Mutating a nanobody against a RelE/ParE family toxin

The target is a type II toxin-antitoxin system RelE/ParE family toxin from Bacillota: MDRIKIYKPPDGPAQTAEFIEGLEPKLRDKVIRQILYLSRMSPAELREPHYKHFSIEKYQSLYELRERGRVVVRIIFTPCPNGDYLLLHAFVKRQKRDTEKALEHSLRLLASLWDHPEYAVEYIVKEENRK

The starting nanobody, numbered sequentially along its chain, is: QVQLVESGGGLVQAGGSLRLSCAASGSVSNIWSMGWYRQAPGKQRELVAAIPWFGLKRYADSVKGRFTISRDNAKNTVYLQMNSLKPGDTAVYYCNLVLNPNNILTDYWGQGTQVTVSS

Predicted complex (target, then binder):
């Protein structure tokens, strides 16, 4: 997907891609469509209800994509200097503390880019789900 | 074509402070990271501190708690605040800029600025 990168370590899956593909079809399609919209926006255009920028200094590089269906889906992402977006981590939000855990985890993934910038790879959507 | 200009080095007594600045000019878009390295006589160049576009700073263990890196993206300038300086901090300090970490030809270095800490 143009302008969309995803975090993928060599010894593991792209967690966010596998999470999205595992969603029920209607919610999966909503999430993929919202990522497609993201690919056409600048950070200044990102606003509620579908996007949040975290204001706390520790998390100020992090944004959250928001969708819902049978479950509440969140995707943590960050804007790259070249104008791409890097999807870091996807989760089902059930409790308030789930967001803090996801932000802390996402910071650890970002930190790995110091030594492994190649872990940011192009997001490939399966053709049957592409709109 | 990127140029880096360091300033702020000099001679200081142990326990003192210095603030280094490095301004980047030229074709400076899409900066991956800016940082500081140092090299003492007879030693290899070592990382002191760096700040990438995603903001998670990295410090050498020997300077944690004493040095602070910061970046002004509007000016393409990185700063190193050095507090509680020790004679072991004596070195030439080099500014570093990386545009693409996967392409060594996009690593840029300043001329260096001498920091000397007297006992």
């Amino acid at each position: 997907m143009d302008r969309i990168k995803i975090y993928k370590p060599p010894d593991g899956p792209a967690q966010t891609a596998e999470f999205i593909e595992g969603l029920e079809p209607k919610l999966r399609d909503k999430v993929i469509r919202q990522i497609l919209y993201l690919s056409r926006m600048s950070p200044a255009e990102l606003r509620e209800p579908h996007y949040k920028h975290f204001s706390i200094e520790k998390y100020q590089s992090l944004y959250e994509l928001r969708e819902r269906g049978r479950v509440v889906v969140r995707i943590i992402f960050t804007p790259c200097p070249n104008g791409d977006y890097l999807l870091l981590h996807a989760f089902v939000k059930r409790q308030k503390r789930d967001t803090e855990k996801a932000l802390e985890h996402s910071l650890r993934l970002l930190a790995s880019l110091w030594d492994h910038p190649e872990y940011a790879v192009e997001y490939i959507v399966k053709e049957e789900n592409r709109k | 074509q990127v140029q880096l200009v360091e300033s702020g080095g000099g001679l200081v007594q142990a326990g003192g402070s210095l603030r280094l600045s490095c301004a980047a000019s030229g074709s400076v878009s899409n900066i991956w990271s800016m940082g500081w390295y140092r090299q003492a006589p007879g030693k290899q160049r070592e990382l002191v501190a760096a700040i990438p576009w995603f903001g998670l700073k990295r410090y050498a263990d020997s300077v944690k708690g004493r040095f602070t890196i910061s970046r002004d993206n509007a000016k393409n300038t990185v700063y190193l605040q050095m507090n509680s300086l020790k004679p072991g901090d004596t070195a030439v300090y080099y500014c570093n800029l990386v545009l693409n970490p996967n392409n060594i030809l996009t690593d840029y270095w300043g001329q260096g600025t001498q920091v000397t800490v007297s006992s």

Every structure and binding outcome described here is a computational prediction, not a measurement.

For the W32->V/I51->L variant of the nanobody, in which direction, if any, does predicted binding move? Sharply downward, so the starting design remains the current lead. W32 in CDR1 rests against the target's P117, while I51 in CDR2 only grazes the target's W114. The variant cannot be placed reliably on the target. Valine may be too short to replace the tryptophan ring, but the two mutations are not tested separately.

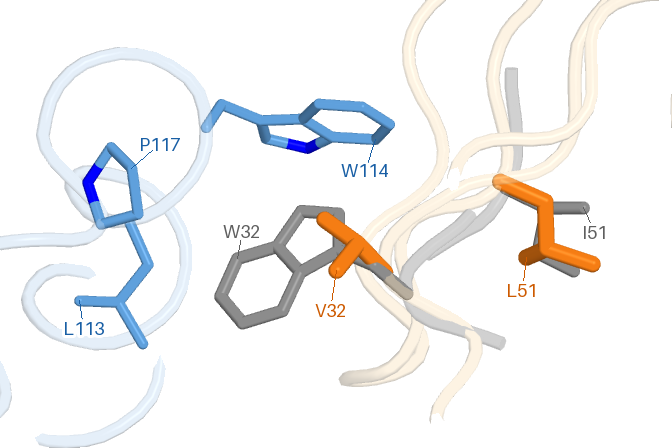
W32->V/I51->L is overlaid on the earlier pose, with old side chains gray, new ones orange, and target residues L113, W114 and P117 blue. The close-ups each come from a single predicted structure, whose polar contacts are dashed; a bond that most other predictions lack is treated as absent in the text.

Suppose someone claims that I31->L/L56->P is a better predicted binder than the current lead. Agree or disagree? Disagree; it is predicted to bind far worse. I31 in CDR1 hardly meets the target's P81, but L56 in CDR2 lies against the target's helical L107, L110 and A111 and makes a backbone hydrogen bond to its W114. No dependable pose emerges for the variant. Proline lacks an amide hydrogen and restricts the backbone, which could disrupt this arrangement.

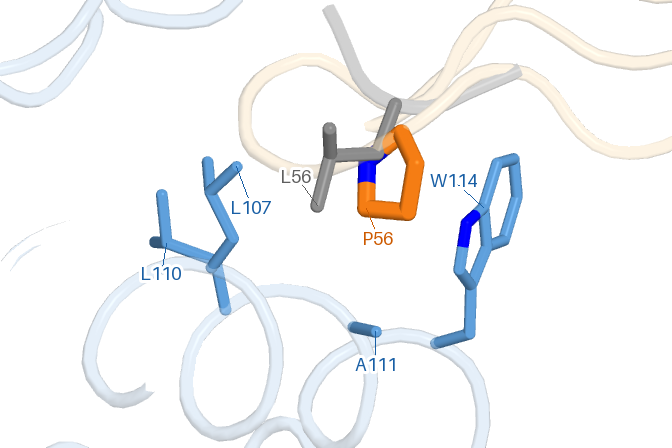
L56->P is overlaid on the earlier pose beside target residues L107, L110, A111 and W114.

Is N30->H/A50->K expected to be a poorer binder than the current lead? Yes, it is modelled as poorer. In CDR1, H30 keeps the asparagine's contacts with target loop residues P81 and N82 and adds a hydrogen bond to the P81 backbone. In CDR2, K50 meets the target's W114 as alanine does, and W53 gains the target's P79. These contacts do not explain the loss, though placing a charge in the interface may be costly.

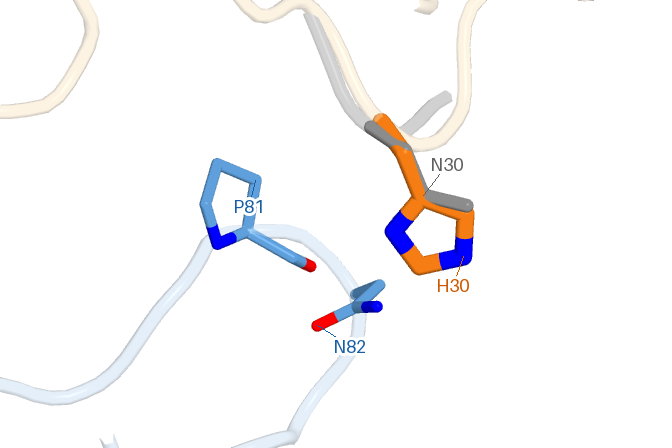
N30->H is shown with target residues P81 and N82.

May I ask whether N30->G/N100->S is bad news for binding? No, it is predicted to be very good news, and this variant becomes the current lead. Glycine gives up N30's packing against the target's P81 and N82, only brushing P81. In CDR3, S100 skims both, where N100 has no steady partner. The binder's W32 shifts from target P117 to W114, L47 also reaches W114, and N103 hydrogen-bonds to target K5, while F54 loses target L113 and W114. The smaller residues may let the interface settle differently, but neither can be credited alone.

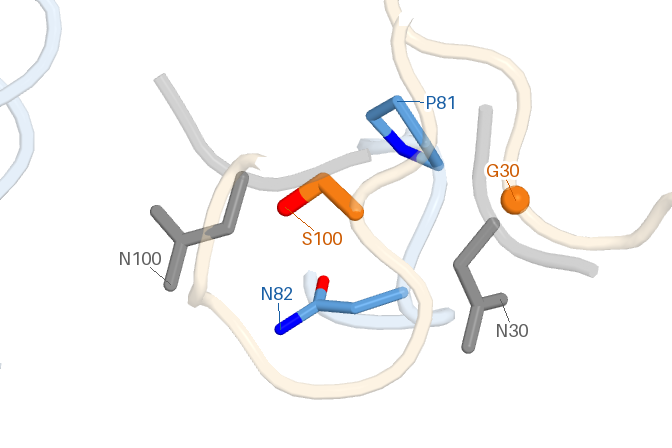
N30->G/N100->S is shown with target residues P81 and N82.

Is S29->F/P52->A predicted to bind the target more strongly? No, it appears to bind much more weakly than the current lead. S29 in CDR1 has no lasting target contact, and P52 in CDR2 sits against the target's W114. The variant has no trustworthy pose, so its contacts cannot show whether one mutation or the combination is responsible.

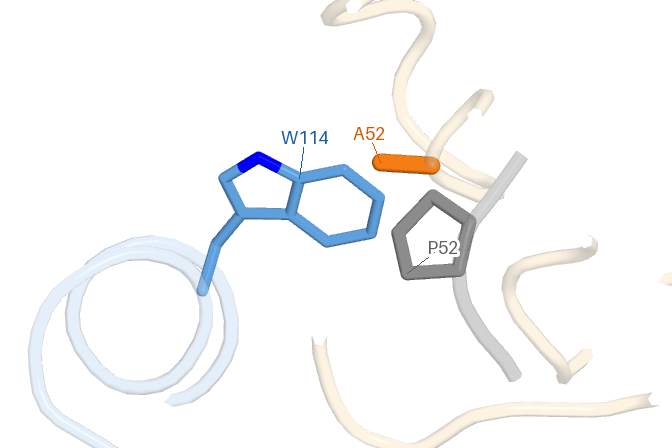
P52->A is shown beside the target's W114.

What is the net effect on binding when the current lead receives L56->Y/R58->W? A large predicted loss. In CDR2, L56 touches the target's L107 and A111, whereas Y56 keeps only A111. W58 lies against the target's W114, as arginine does. The binder's S33 gains contact with W114, but W32 loses it. Bulkier aromatic side chains may fit this helix poorly.

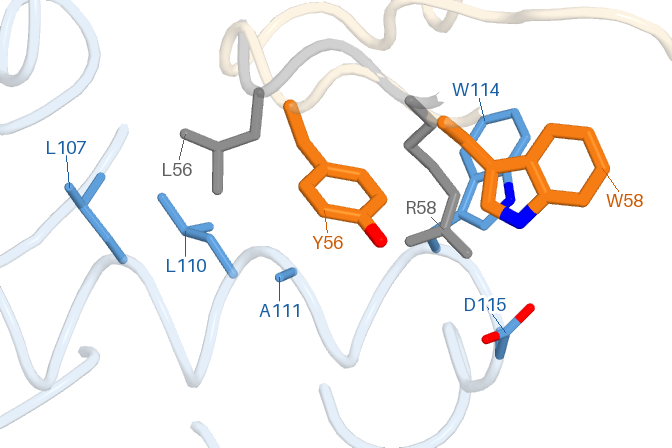
L56->Y/R58->W is shown with target residues L107, L110, A111, W114 and D115.

Which way, if either, does predicted binding go with W32->V/F54->L/R58->S? Steeply downward. In the current lead, W32 covers target L113 and W114, F54 in CDR2 touches target L110 and makes a backbone hydrogen bond to target S61, and R58 leans on W114. The variant finds no convincing placement. All three side chains shrink, so lost packing is a reasonable inference.

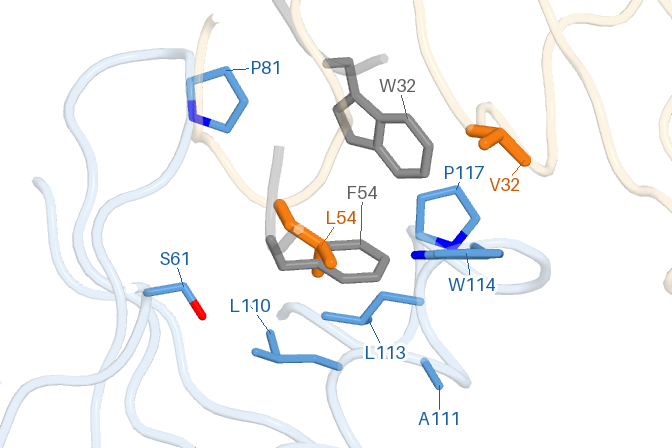
W32->V/F54->L is shown with target residues including S61, L110, L113 and W114.

Would you agree that W53->Q/N102->H improves on the current lead in predicted binding? Disagree; it is computed to bind far worse. W53 in CDR2 spans the target's T78, C80 and P81, while N102 in CDR3 only grazes the target's N82. The variant's pose is too uncertain to read. Trading a broad ring for polar glutamine seems the likelier cause, though this round does not isolate it.

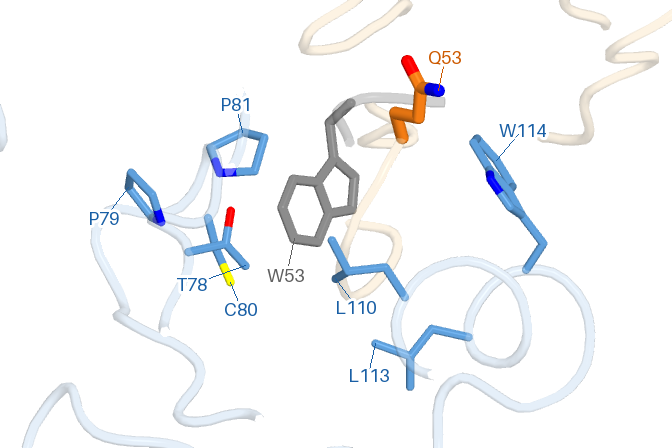
W53->Q is shown with target residues including T78, P79, C80 and P81.

Does G30->Q/I31->L make a poorer binder than the current lead? Yes, a far poorer one by prediction. Q30 packs against the target's P81 and N82, where glycine only skims P81, and L31 stays as marginal to P81 as isoleucine. The binder's S33 gains target W114, but N103 loses its hydrogen bond to target K5. A side chain at position 30 may buy local contact at the expense of the fit elsewhere.

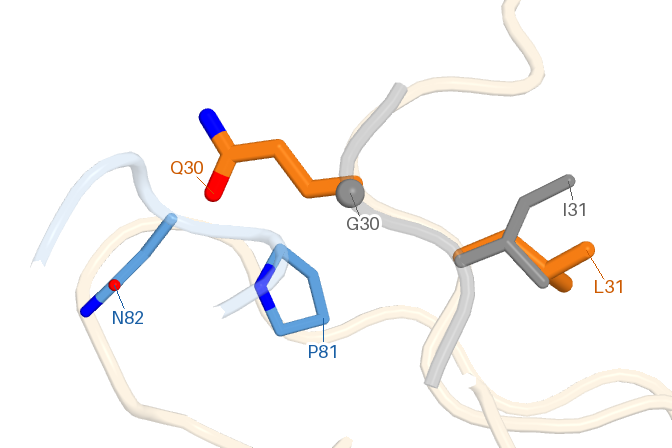
G30->Q/I31->L is shown with target residues P81 and N82.

Might W32->Y/N103->S be bad news for binding? Yes, the prediction is very bad news. Where W32 presses against target L113 and W114, Y32 merely brushes P81, L113 and P117. In CDR3, S103 keeps the asparagine's hydrogen bond to target N82 but loses the one to K5, and the binder's L47 leaves W114. Both replacements may lack the reach of the originals.

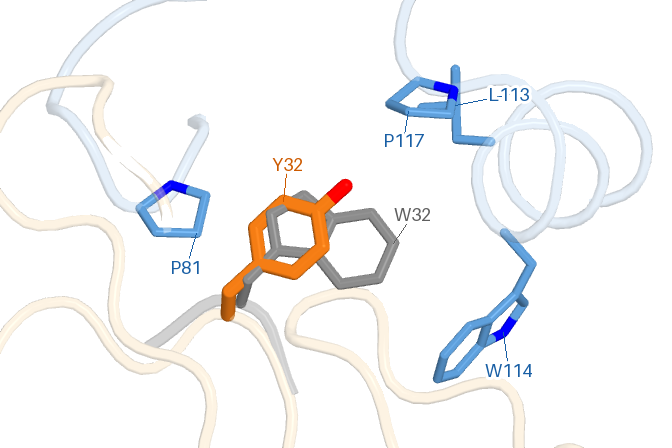
W32->Y is shown with target residues P81, L113, W114 and P117.

Is stronger binding predicted for F54->L/P101->I? No, it appears much weaker than for the current lead. F54 supplies packing against target L110 and a backbone hydrogen bond to target S61, while P101 in CDR3 scarcely reaches target N82. No reliable complex is obtained. Losing the aromatic ring or the proline's restraint on CDR3 could each matter.

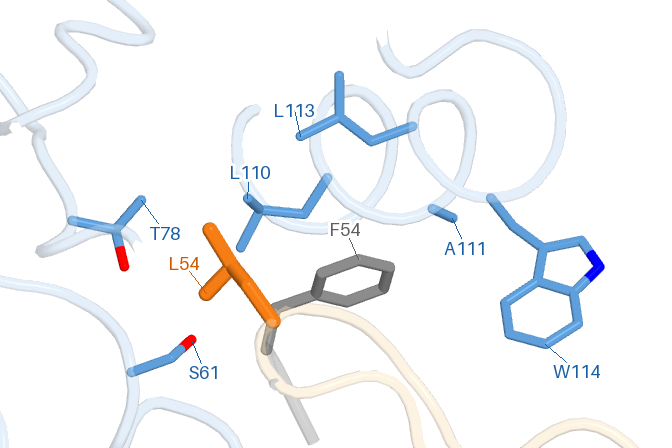
F54->L is overlaid on the earlier pose near target residues including S61, L110, L113 and W114.

On balance, what does P52->K/F54->Y do to the current lead's binding? It brings a large computed loss. K52 touches target W114 as proline does. Y54 still lies against target L110 and hydrogen-bonds to its backbone, but the bond to target S61 disappears. The binder's W32 trades target L113 and W114 for P81, and L47 loses W114 as L56 gains it. The larger, more polar pair may push W32 off the helix.

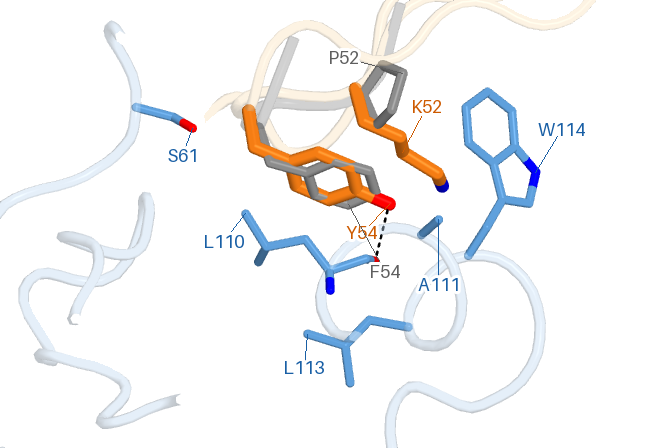
P52->K/F54->Y is shown with target residues S61, L110, A111, L113 and W114.

For W53->V/N103->F, what is the direction of any change in binding? Downward, by a wide predicted margin. In the current lead, W53 covers target T78, C80 and P81, and N103 hydrogen-bonds to target K5 and N82. The variant has no well-defined pose. Valine offers much less surface, and a phenylalanine side chain cannot make those hydrogen bonds, so either could contribute.

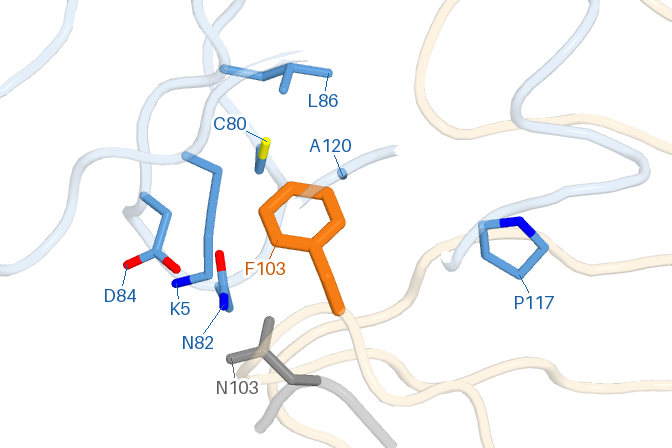
N103->F is shown with target residues including K5, N82 and D84.

Consider the claim that W32->Y/R58->F is a better predicted binder than the current lead. Does it hold? No; the variant is modelled as worse. W32 and R58 both lie against target W114, with W32 also on L113, but neither replacement keeps a steady target contact. The binder's L47, W53 and L56 also lose target W114, T78 and L107, respectively. Aromatic character alone seems insufficient at these positions.

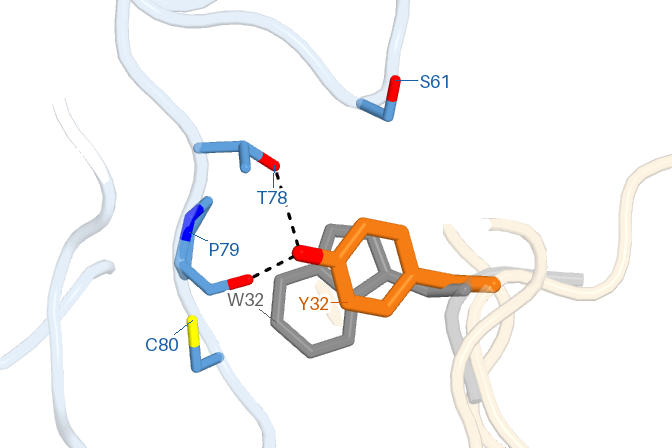
W32->Y is shown with the old binder overlaid on the new pose, near target residues S61, T78, P79 and C80.

Is L56->M/V98->E/P101->S a poorer binder than the current lead? Yes, it is predicted to be much poorer. L56 contacts target L107 and A111. In CDR3, V98 has no stable target partner and P101 only skims target N82. The variant cannot be positioned with confidence, leaving the cause open, although a new charge and a lost proline might reshape CDR3.

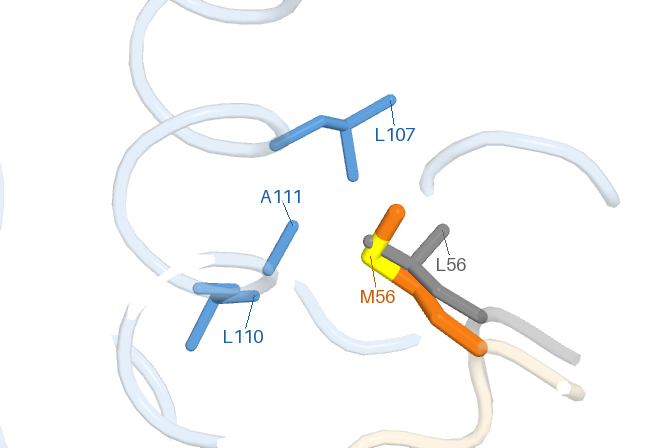
L56->M is shown with target residues L107, L110 and A111.

Could you say whether S33->E/P52->A is bad news for binding? No, it is good news in the prediction, and the variant becomes the current lead. S33 in CDR1 hardly reaches target W114, whereas E33 packs against it and hydrogen-bonds to it. A52 retains the proline's contact with W114. The binder's W32 gains target P81 and P117, W53 exchanges target T78 and C80 for a hydrogen bond to the P79 backbone, and L47 leaves W114. Glutamate's length and hydrogen-bonding ability plausibly help, though it is not tested alone. P52->A, earlier part of a losing pair, is tolerated here.

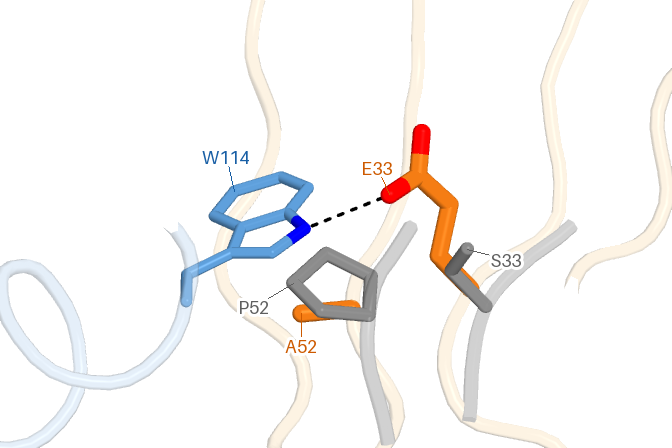
S33->E/P52->A is shown beside the target's W114.

Is G30->N/K57->Q predicted to bind more strongly than the current lead? No, it appears to bind more weakly. N30 restores the packing on target P81 and N82 that glycine lacks, while position 57 in CDR2 grazes target W114 either way. The binder's W32 loses P81, and W53 gains packing on target T78, P79 and C80 but loses L113 and its hydrogen bond to P79. Again, a side chain at position 30 may unsettle its neighbours.

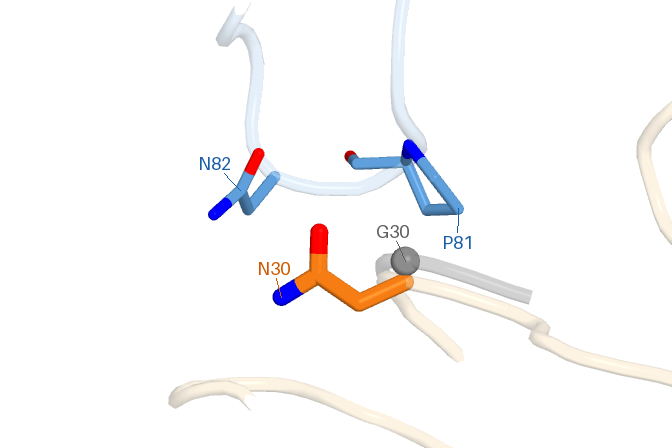
G30->N is shown with target residues P81 and N82.

What net change in binding follows from S29->F/L56->M/N103->D? A predicted gain, making this variant the current lead. F29 rests on target N82, where serine has no steady contact, and M56 preserves leucine's contacts with target A111 and W114. D103 keeps the hydrogen bond to N82 and adds a salt bridge with target K5, despite the target's negative D84 nearby. The new packing and charge pair may outweigh that repulsion, but credit cannot be divided. S29->F and L56->M both appear in earlier losses, so a losing combination need not condemn each member.

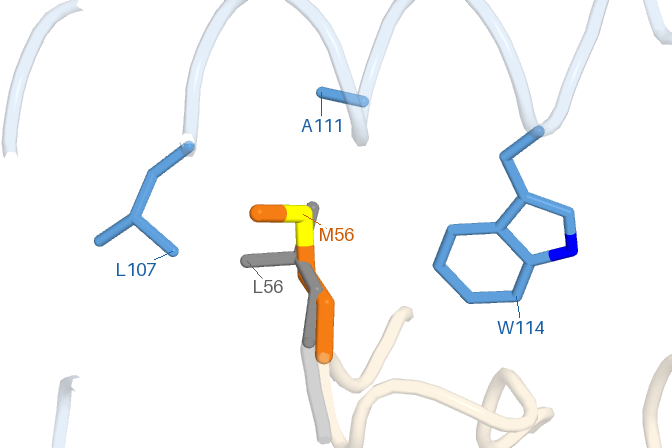
L56->M is shown with target residues L107, A111 and W114.

The best design overall carries S29->F/N30->G/S33->E/P52->A/L56->M/N100->S/N103->D and is predicted to bind far better than the start, with a confidently modelled interface: QVQLVESGGGLVQAGGSLRLSCAASGSVFGIWEMGWYRQAPGKQRELVAAIAWFGMKRYADSVKGRFTISRDNAKNTVYLQMNSLKPGDTAVYYCNLVLSPNDILTDYWGQGTQVTVSS

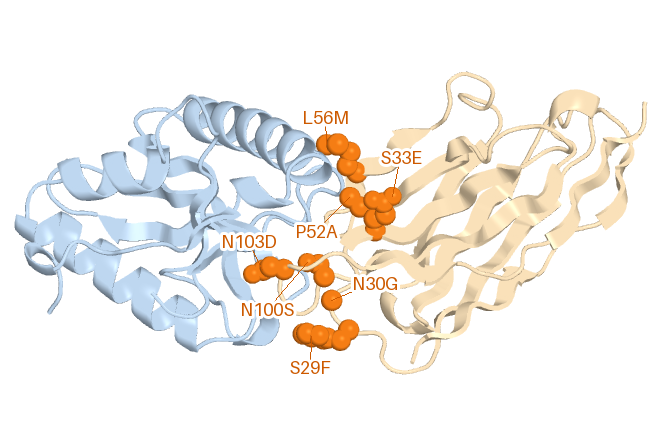
The whole final complex shows the target in pale blue, the binder in pale orange, and side chains that differ from the start as orange spheres.

The predictions favor a binder that surrounds the target's W114 and covers the neighbouring helical surface. On the nanobody, that means tryptophan at 32, a hydrogen-bonding glutamate at 33, compact residues at 50 and 52, phenylalanine at 54, and leucine or methionine at 56. In the best design, R58 also lies on W114, hydrogen-bonds to the target's A111 backbone and forms a salt bridge with its D115, while the binder's L105 joins W32 on target P117.

Around the target's P81 and N82, the predictions favor tryptophan at binder position 53 and glycine at 30, and they accommodate phenylalanine at 29. Position 103 suits aspartate or asparagine, which can engage target K5 and N82. The predictions argue against shrinking W32, W53 or F54, adding a side chain at 30, or placing lysine at 50 or 52, proline or tyrosine at 56, or an aromatic ring at 58. Because every round combines mutations, each of these preferences remains an inference.